The target was the quinol monooxygenase YgiN from Actinomycetospora.

Target sequence: MATAVETTFHGITLTEYDDLLRRLEFRPGGASEPGCLFHFATPTEDGFRGIDVWESTEAFDRFVRERLGPVLEHLGIASPEVRVTEVHNYLIASPDRRGGPVR

Starting nanobody, numbered sequentially along the chain: QVQLQESGGGLVEAGGSLRLSCLGSGLPFTVYDMGWFRQAPGKEREFVASIKGLVRGTNYADSVKGRFTISRDNAKNTVYLQMSSLKPEDTAVYYCAGGLVGQPTVWGQGTQVTVSS

Here is the predicted structure of the unmutated complex.
Amino acid sequence: MATAVETTFHGITLTEYDDLLRRLEFRPGGASEPGCLFHFATPTEDGFRGIDVWESTEAFDRFVRERLGPVLEHLGIASPEVRVTEVHNYLIASPDRRGGPVR
Amino acid sequence: QVQLQESGGGLVEAGGSLRLSCLGSGLPFTVYDMGWFRQAPGKEREFVASIKGLVRGTNYADSVKGRFTISRDNAKNTVYLQMSSLKPEDTAVYYCAGGLVGQPTVWGQGTQVTVSS
Repeated sequence: MATAVETTFHGITLTEYDDLLRRLEFRPGGASEPGCLFHFATPTEDGFRGIDVWESTEAFDRFVRERLGPVLEHLGIASPEVRVTEVHNYLIASPDRRGGPVR
Repeated sequence: QVQLQESGGGLVEAGGSLRLSCLGSGLPFTVYDMGWFRQAPGKEREFVASIKGLVRGTNYADSVKGRFTISRDNAKNTVYLQMSSLKPEDTAVYYCAGGLVGQPTVWGQGTQVTVSS
């Protein structure tokens, strides 16, 4: 069952967030993380919020256990607030079929 | 459905040791902060120990520091409470609990620990 995840990071800078993504090997327009279907992030007043769709709760849990948790600890980044909900459905608009990420 | 299931409770002599386990199912276990609480008859439930999910961190009630150790195995969706140097005052029903932020939102059914003199 697909899982929606919201992560809210407080007190981090754009540079710290970009360093986190680099260490996780997340790349704009293409995720290298198995089971991550969709990711975007937006700035907040004091940090960043990530929005994810994962193919399953198990895929998200494995990512957290094996990748995200260790990297946060290494970088000294405080644990984000996490909200996890079931995905009922989703629709992805396709305004252009030339491939690659849409900016 | 999200569930927590405790095991490992029982009767033990004072000074003895016991290990409680709590198996989580139906949740992304690694992001949950997990903990143990206990309730003796006629008393209010009290905090015993907690362990963070995403980053390292444990916390203990003063009454159990140095005697109890909380740990977790995220690959097995399990949190443990190793209890040593048990005292009759430790007699209680022990509950596993978990949550994402703040107060626990998921509770187990409890396991009885009885410490005899």

All structures and effects described here were computed, and none rests on a binding measurement.

The first design changed the nanobody's L to Y at position 27, in CDR1, and L to F at position 54, in CDR2. L27 had only grazed the target's T57, while L54 lay against its V64 and P80. The pair was predicted to be harmful, so the starting nanobody remained the parent sequence. No reliable binding pose emerged, leaving no contacts to explain why.

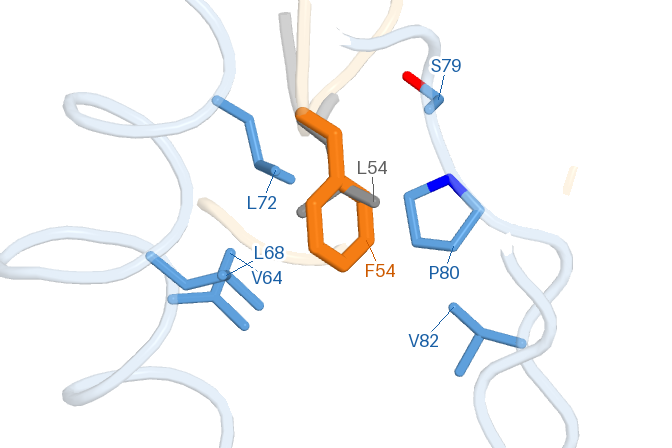
L to F at position 54 near target V64, L68, L72 and P80, with the old side chain gray, the new one orange and target residues blue. Each close-up shows one of several predicted models, with close polar atoms joined by dashes; the text counts only contacts that most of the models share.

The next design combined L to Y at position 27 with V to N at position 101, in CDR3, where the valine had merely brushed target E81. These mutations were predicted to be very helpful, and the design became the parent sequence. Y27 lay across target T57, E58 and D61. N101 rested on target E81 and hydrogen-bonded to the backbone of V82, a strand residue that the nanobody's L100 now also reached. A broad ring and a polar amide probably suited these partly charged surfaces better than aliphatic side chains, though their separate shares were unknown.

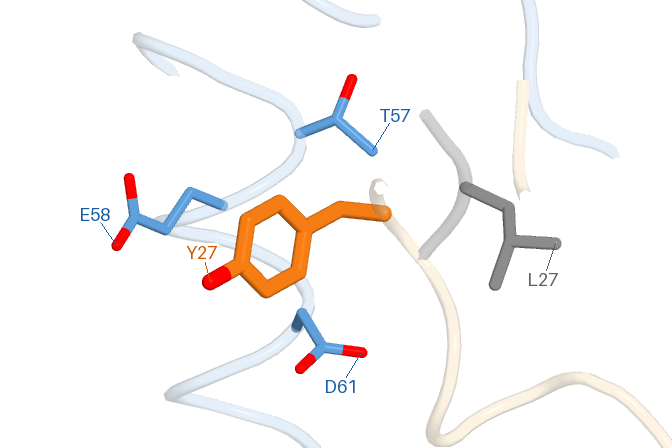
L to Y at position 27, beside target T57, E58 and D61.

Four mutations followed: T to S at position 30, L to F at position 54, R to N at position 56 and G to N at position 57. T30 had hydrogen-bonded to target D61 and touched V64 and R65. L54 sat on target V64 and P80, R56 formed a salt bridge with target E73, and G57 had no stable partner. The set was predicted to be helpful and was carried forward.

S30 kept the threonine's interactions, and neither asparagine engaged the target. F54 extended to target L68, L72, S79 and V82, and the backbone of neighbouring G53 hydrogen-bonded to S79. Fuller coverage of this largely hydrophobic patch between helix and strand may have outweighed the lost salt bridge.

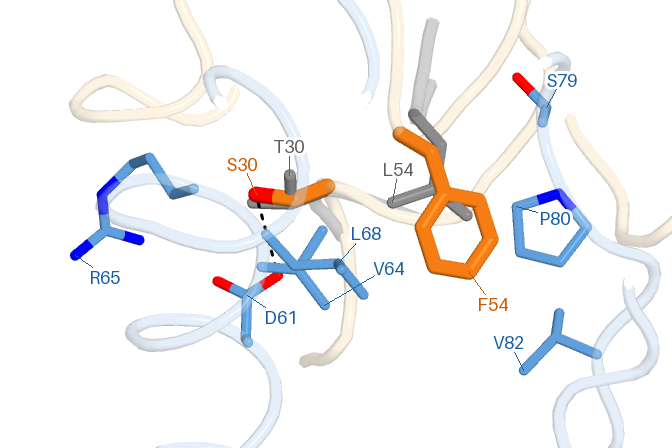
L to F at position 54 and T to S at position 30, with target D61, V64, R65, L68, P80 and V82.

Another design changed D to N at position 33, in CDR1, and G to S at position 99, in CDR3. Neither old residue had a lasting contact with the target. The mutations were predicted to be harmless but no real gain, and the parent sequence stayed. The new side chains also remained clear of the target, which probably explained the small effect, although S30 lost touch with target R65.

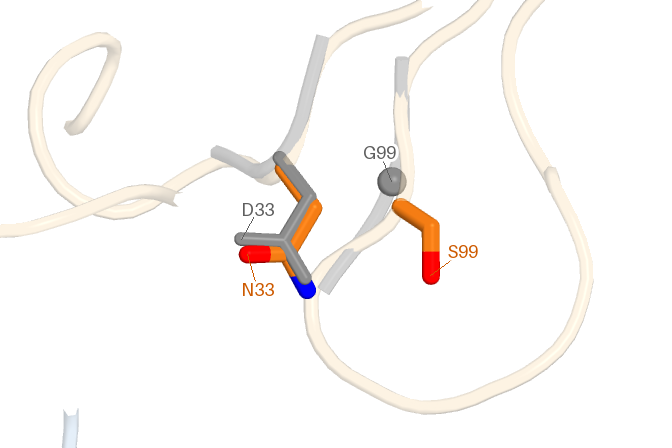
D to N at position 33 and G to S at position 99, with no target residue close enough to draw.

Next came Y to S at position 27, G to A at position 53, V to I at position 55 and N to D at position 101. In the parent sequence, Y27 covered target T57, E58 and D61, G53 bonded to target S79, V55 leaned on target L72 and E73, and N101 held target E81 and V82. This combination was predicted to be very harmful and was dropped. It could not be placed on the target with confidence. Losing the ring, crowding CDR2 or putting a negative charge beside target E81 could each have contributed.

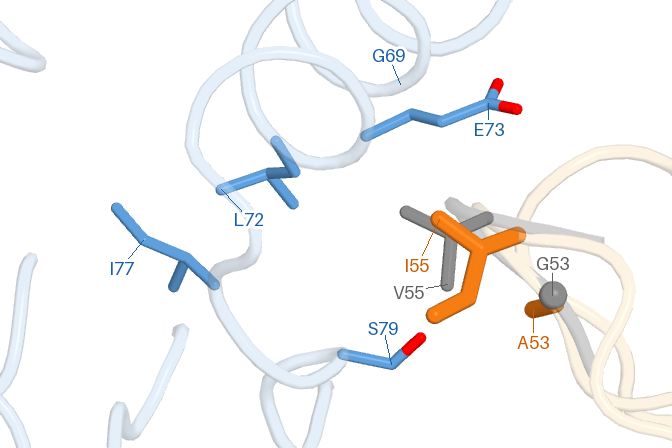
V to I at position 55 and G to A at position 53, near target L72, E73, I77 and S79.

Two starting residues were then restored, by Y to L at position 27 and N to V at position 101. These replaced the ring on target T57, E58 and D61 and the amide bonded to the backbone of target V82. The reversal was predicted to be strongly harmful and was not kept. L27 found no steady partner, and V101 only skimmed V82. Valine's side chain cannot form hydrogen bonds, so the lost link to the strand was a plausible part of the cost.

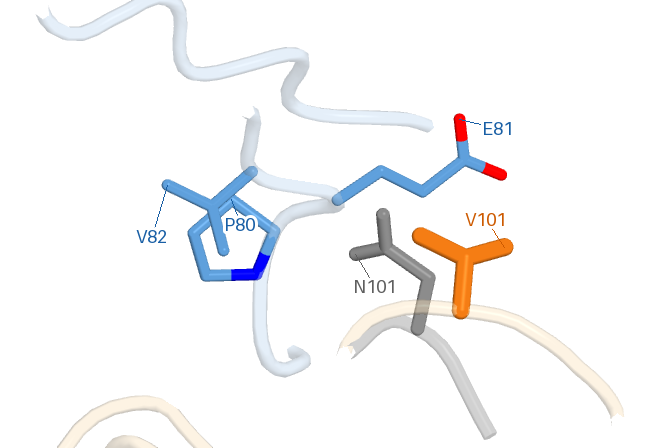
N to V at position 101, beside target P80, E81 and V82.

Y to L at position 27 was also paired with P to N at position 28. The tyrosine had covered target T57, E58 and D61, and the proline had rested on T57, F60 and D61. The prediction was that these mutations were harmful, so the parent sequence stood. L27 reached only target T57, and N28 only target V84. CDR1 thus lost much of its hold on the helix, perhaps along with the stiffness that proline gives a loop.

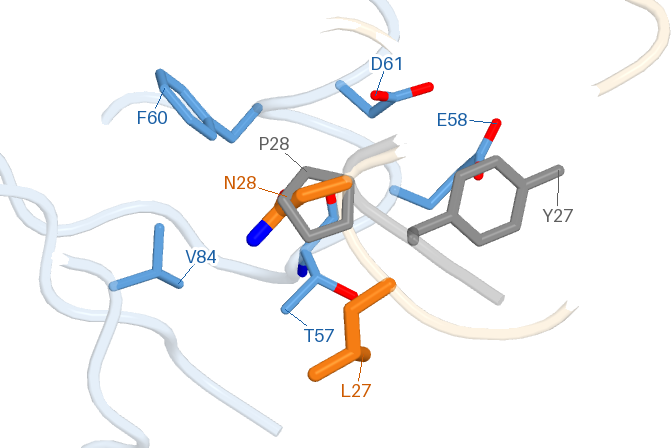
P to N at position 28 and Y to L at position 27, with target T57, E58, F60, D61 and V84.

A further design carried Y to L at position 27, V to A at position 31, V to T at position 55 and N to G at position 56. Y27 had lain on target T57, E58 and D61, V31 on target F60, V64 and V82, and V55 on target L72 and E73, while N56 was unengaged. Together they were predicted to be roughly harmless, and the parent sequence was retained.

L27 hardly met target T57, A31 kept only target F60, and G56 stayed free. However, T55 hydrogen-bonded to target S79 while remaining on L72, and N101 settled against target V82. These gains may have offset the losses. Evidently the tyrosine could be spared in some settings.

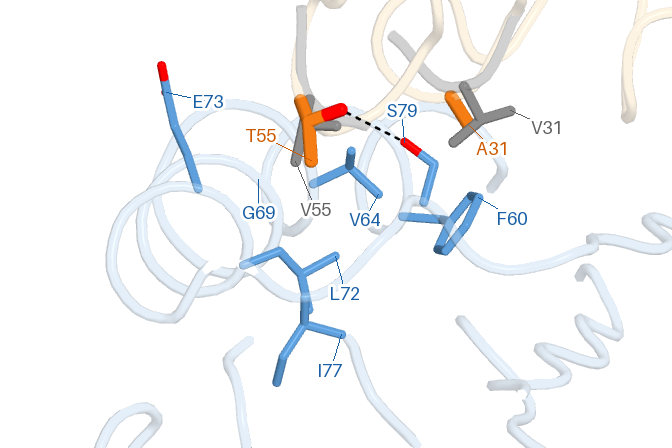
V to T at position 55 and V to A at position 31, near target F60, V64, L72, E73 and S79.

The following design changed F to W at position 29 and F to T at position 54. F29 had bonded to target D61 through its backbone, and F54 had filled the patch around target V64, L68, L72 and V82. Predicted to be very harmful, the pair was discarded. No dependable pose was found. Threonine was probably too small and polar for the patch, and the bulkier tryptophan may also have disturbed CDR1.

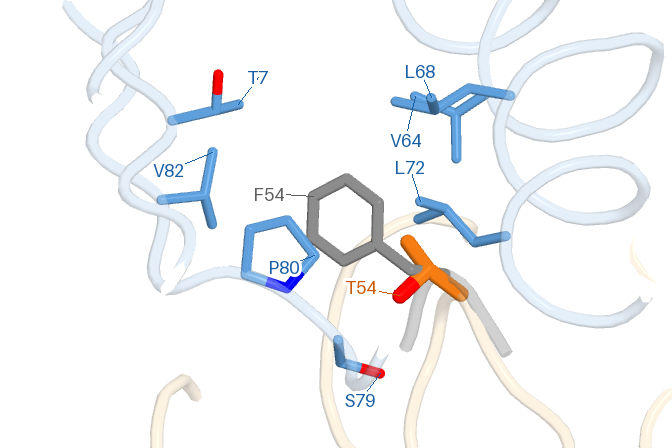
F to T at position 54, overlaid on the parent's pose, with target V64, L68, L72, P80 and V82.

K to R at position 52 was then tested with F to L at position 54. K52 had made only glancing contact with target S79, whereas F54 spanned the hydrophobic patch. The result was predicted to be very harmful, leaving the parent sequence in place.

R52 was as peripheral as the lysine. L54 still touched target V64, L68, L72 and P80 but missed S79 and V82. The nanobody's V31 and L100 also lost target V82, although V55 gained a backbone hydrogen bond to S79. This suggested that the ring helped seat all three CDRs around V82, but an effect of the arginine could not be excluded.

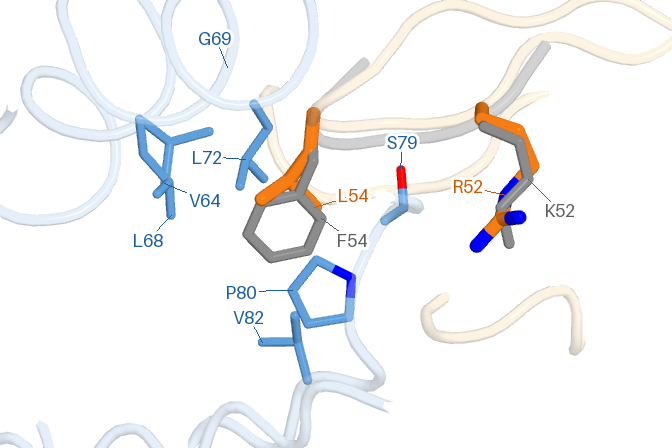
F to L at position 54 and K to R at position 52, with target V64, L68, L72, S79, P80 and V82.

One design brought together Y to H at position 27, S to R at position 30, L to G at position 100 and N to Q at position 101. Y27 and S30 had gripped the target helix around D61, while L100 and N101 held the strand at V82. These mutations were predicted to be severely harmful and were set aside. The modelled pose was uncertain, so causes could only be guessed. Arginine might have been crowded or repelled near target R65, glycine removed a hydrophobic side chain, and glutamine might have been too long for the backbone bond.

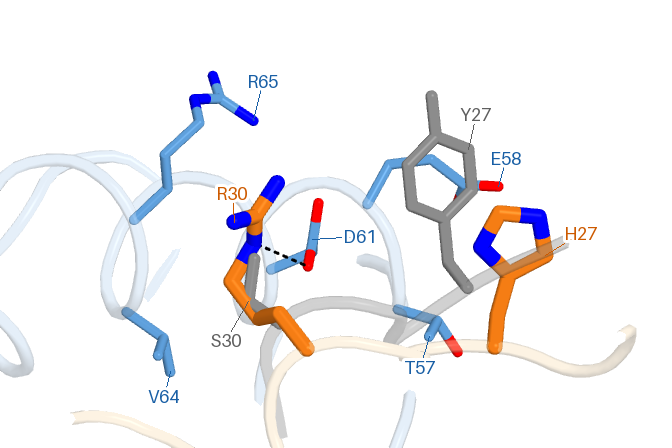
S to R at position 30 and Y to H at position 27, near target T57, E58, D61, V64 and R65.

Then came F to P at position 54 and L to Y at position 100. Both old residues had pressed on target V82, with F54 also covering the neighbouring helix. This design, too, was predicted to be very harmful and was not adopted. It gave no trustworthy pose. Proline would cover less of the patch and could bend CDR2, while tyrosine may have been too bulky beside the strand.

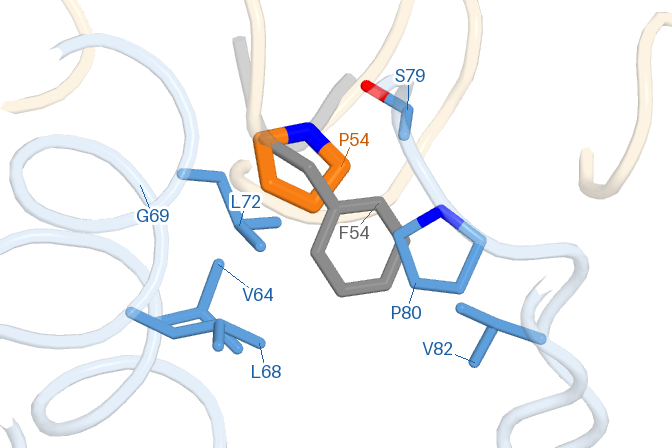
F to P at position 54, with target V64, L68, L72, P80 and V82.

The next pair was S to G at position 30 and L to M at position 100. S30 had hydrogen-bonded to target D61 through both backbone and side chain and had touched V64 and R65. L100 sat on target V82. The change was predicted to be highly harmful, and the parent sequence stayed. G30 kept only the backbone bond, whereas M100 retained target V82 and added V84. The missing hydroxyl and a looser loop therefore seemed the likelier causes, though glycine was not tested alone.

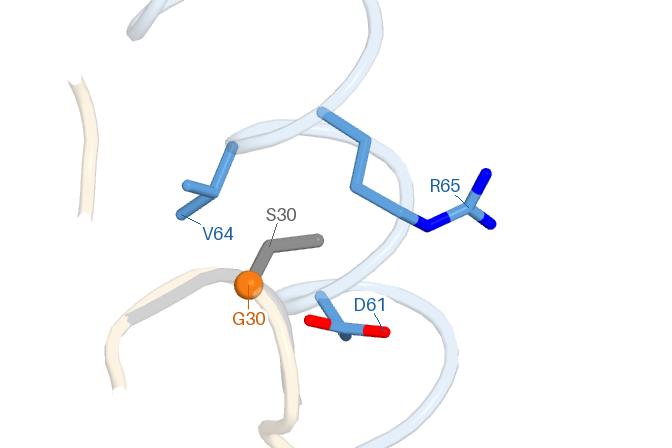
S to G at position 30, beside target D61, V64 and R65.

Within CDR2, G to N at position 53 was combined with F to A at position 54. G53 had supplied a backbone bond to target S79, next to the ring on the hydrophobic patch. The two were predicted to be very harmful and were rejected. No convincing complex was obtained. Alanine would leave most of the patch bare, and a side chain at position 53 might have hindered the loop's close approach.

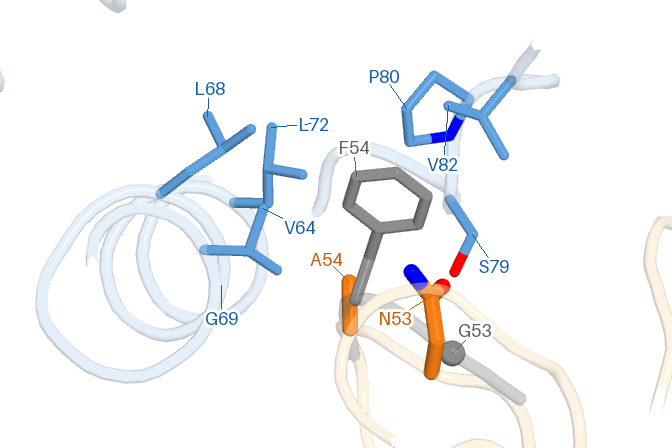
F to A at position 54 and G to N at position 53, overlaid on the parent's pose, near target V64, L68, L72, S79 and V82.

Another design changed P to A at position 28 and V to P at position 55. P28 had touched target T57, F60 and D61, and V55 target L72 and E73. These mutations were predicted to be strongly harmful and were not carried forward. With no clear pose, the reason stayed open. Removing one proline and adding another could have reshaped both loops, and proline at position 55 would have no backbone NH to donate.

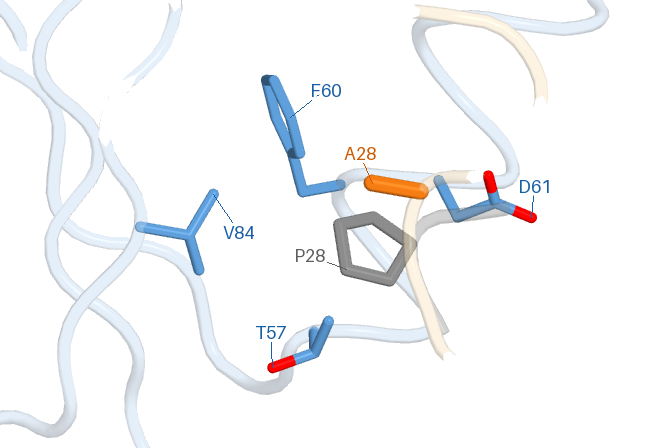
P to A at position 28, with target T57, F60, D61 and V84.

V to I at position 31 was tried with N to P at position 56. V31 had nestled against target F60, V64 and V82, while N56 had no steady contact. The pair was predicted to be helpful, and this design became the parent sequence. I31 kept the valine's partners, and P56 lightly touched target E73. V55 gained a backbone hydrogen bond to target S79, while P28 lost target F60. Isoleucine may have filled its hydrophobic niche more snugly, and proline may have steadied CDR2, but their effects were not separated.

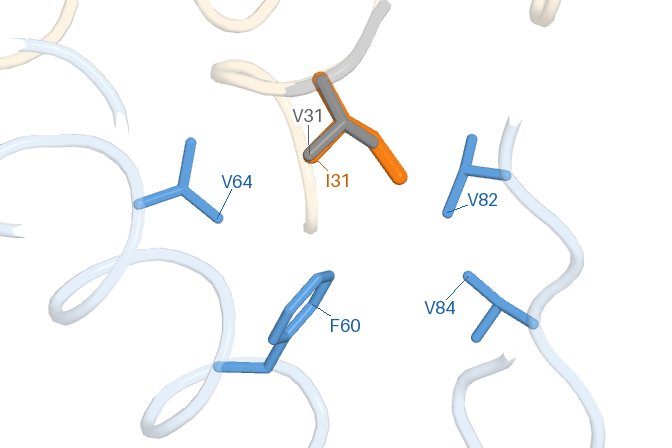
V to I at position 31, among target F60, V64, V82 and V84.

That design was the best overall, with a confidently modelled interface and a large predicted improvement over the start. It carried the mutations Y27, S30, I31, F54, P56, N57 and N101.

Its sequence was: QVQLQESGGGLVEAGGSLRLSCLGSGYPFSIYDMGWFRQAPGKEREFVASIKGFVPNTNYADSVKGRFTISRDNAKNTVYLQMSSLKPEDTAVYYCAGGLNGQPTVWGQGTQVTVSS

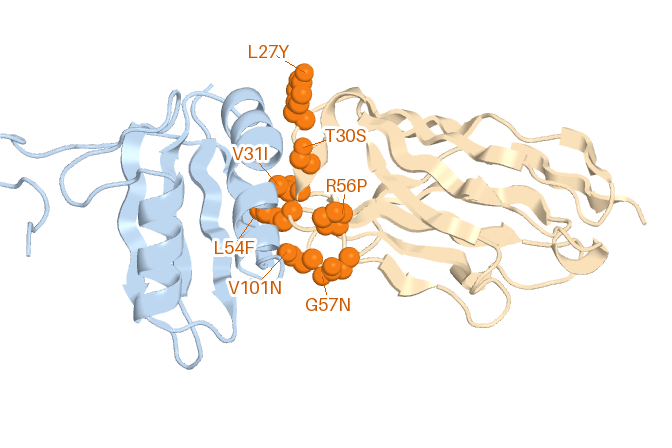
The final complex, with the target pale blue, the nanobody pale orange and the side chains that differ from the start as orange spheres.

For this target, the predictions favored a hydrophobic core with hydrogen bonds around it. At the core were the nanobody's F54, over target V64, L68, L72, P80 and V82, its I31, against F60, V64 and V82, and its L100, on V82. Around these, they favored a small hydroxyl side chain at position 30 for target D61, an asparagine at position 101 for the backbone of target V82, and a CDR2 shape that let G53 and V55 bond to target S79. Y27 and P28 added cover along the target helix, although the tyrosine was not always needed. The salt bridge to target E73 appeared dispensable, and changes at positions 33 and 99 offered little.

The predictions argued against shrinking F54 and against replacing P28, S30, G53 or N101 with the residues tried here. Because every design changed several positions, these preferences were inferred from combinations, and context mattered: Y27 and F54 were predicted to be harmful when first introduced together, yet both belonged to the best design.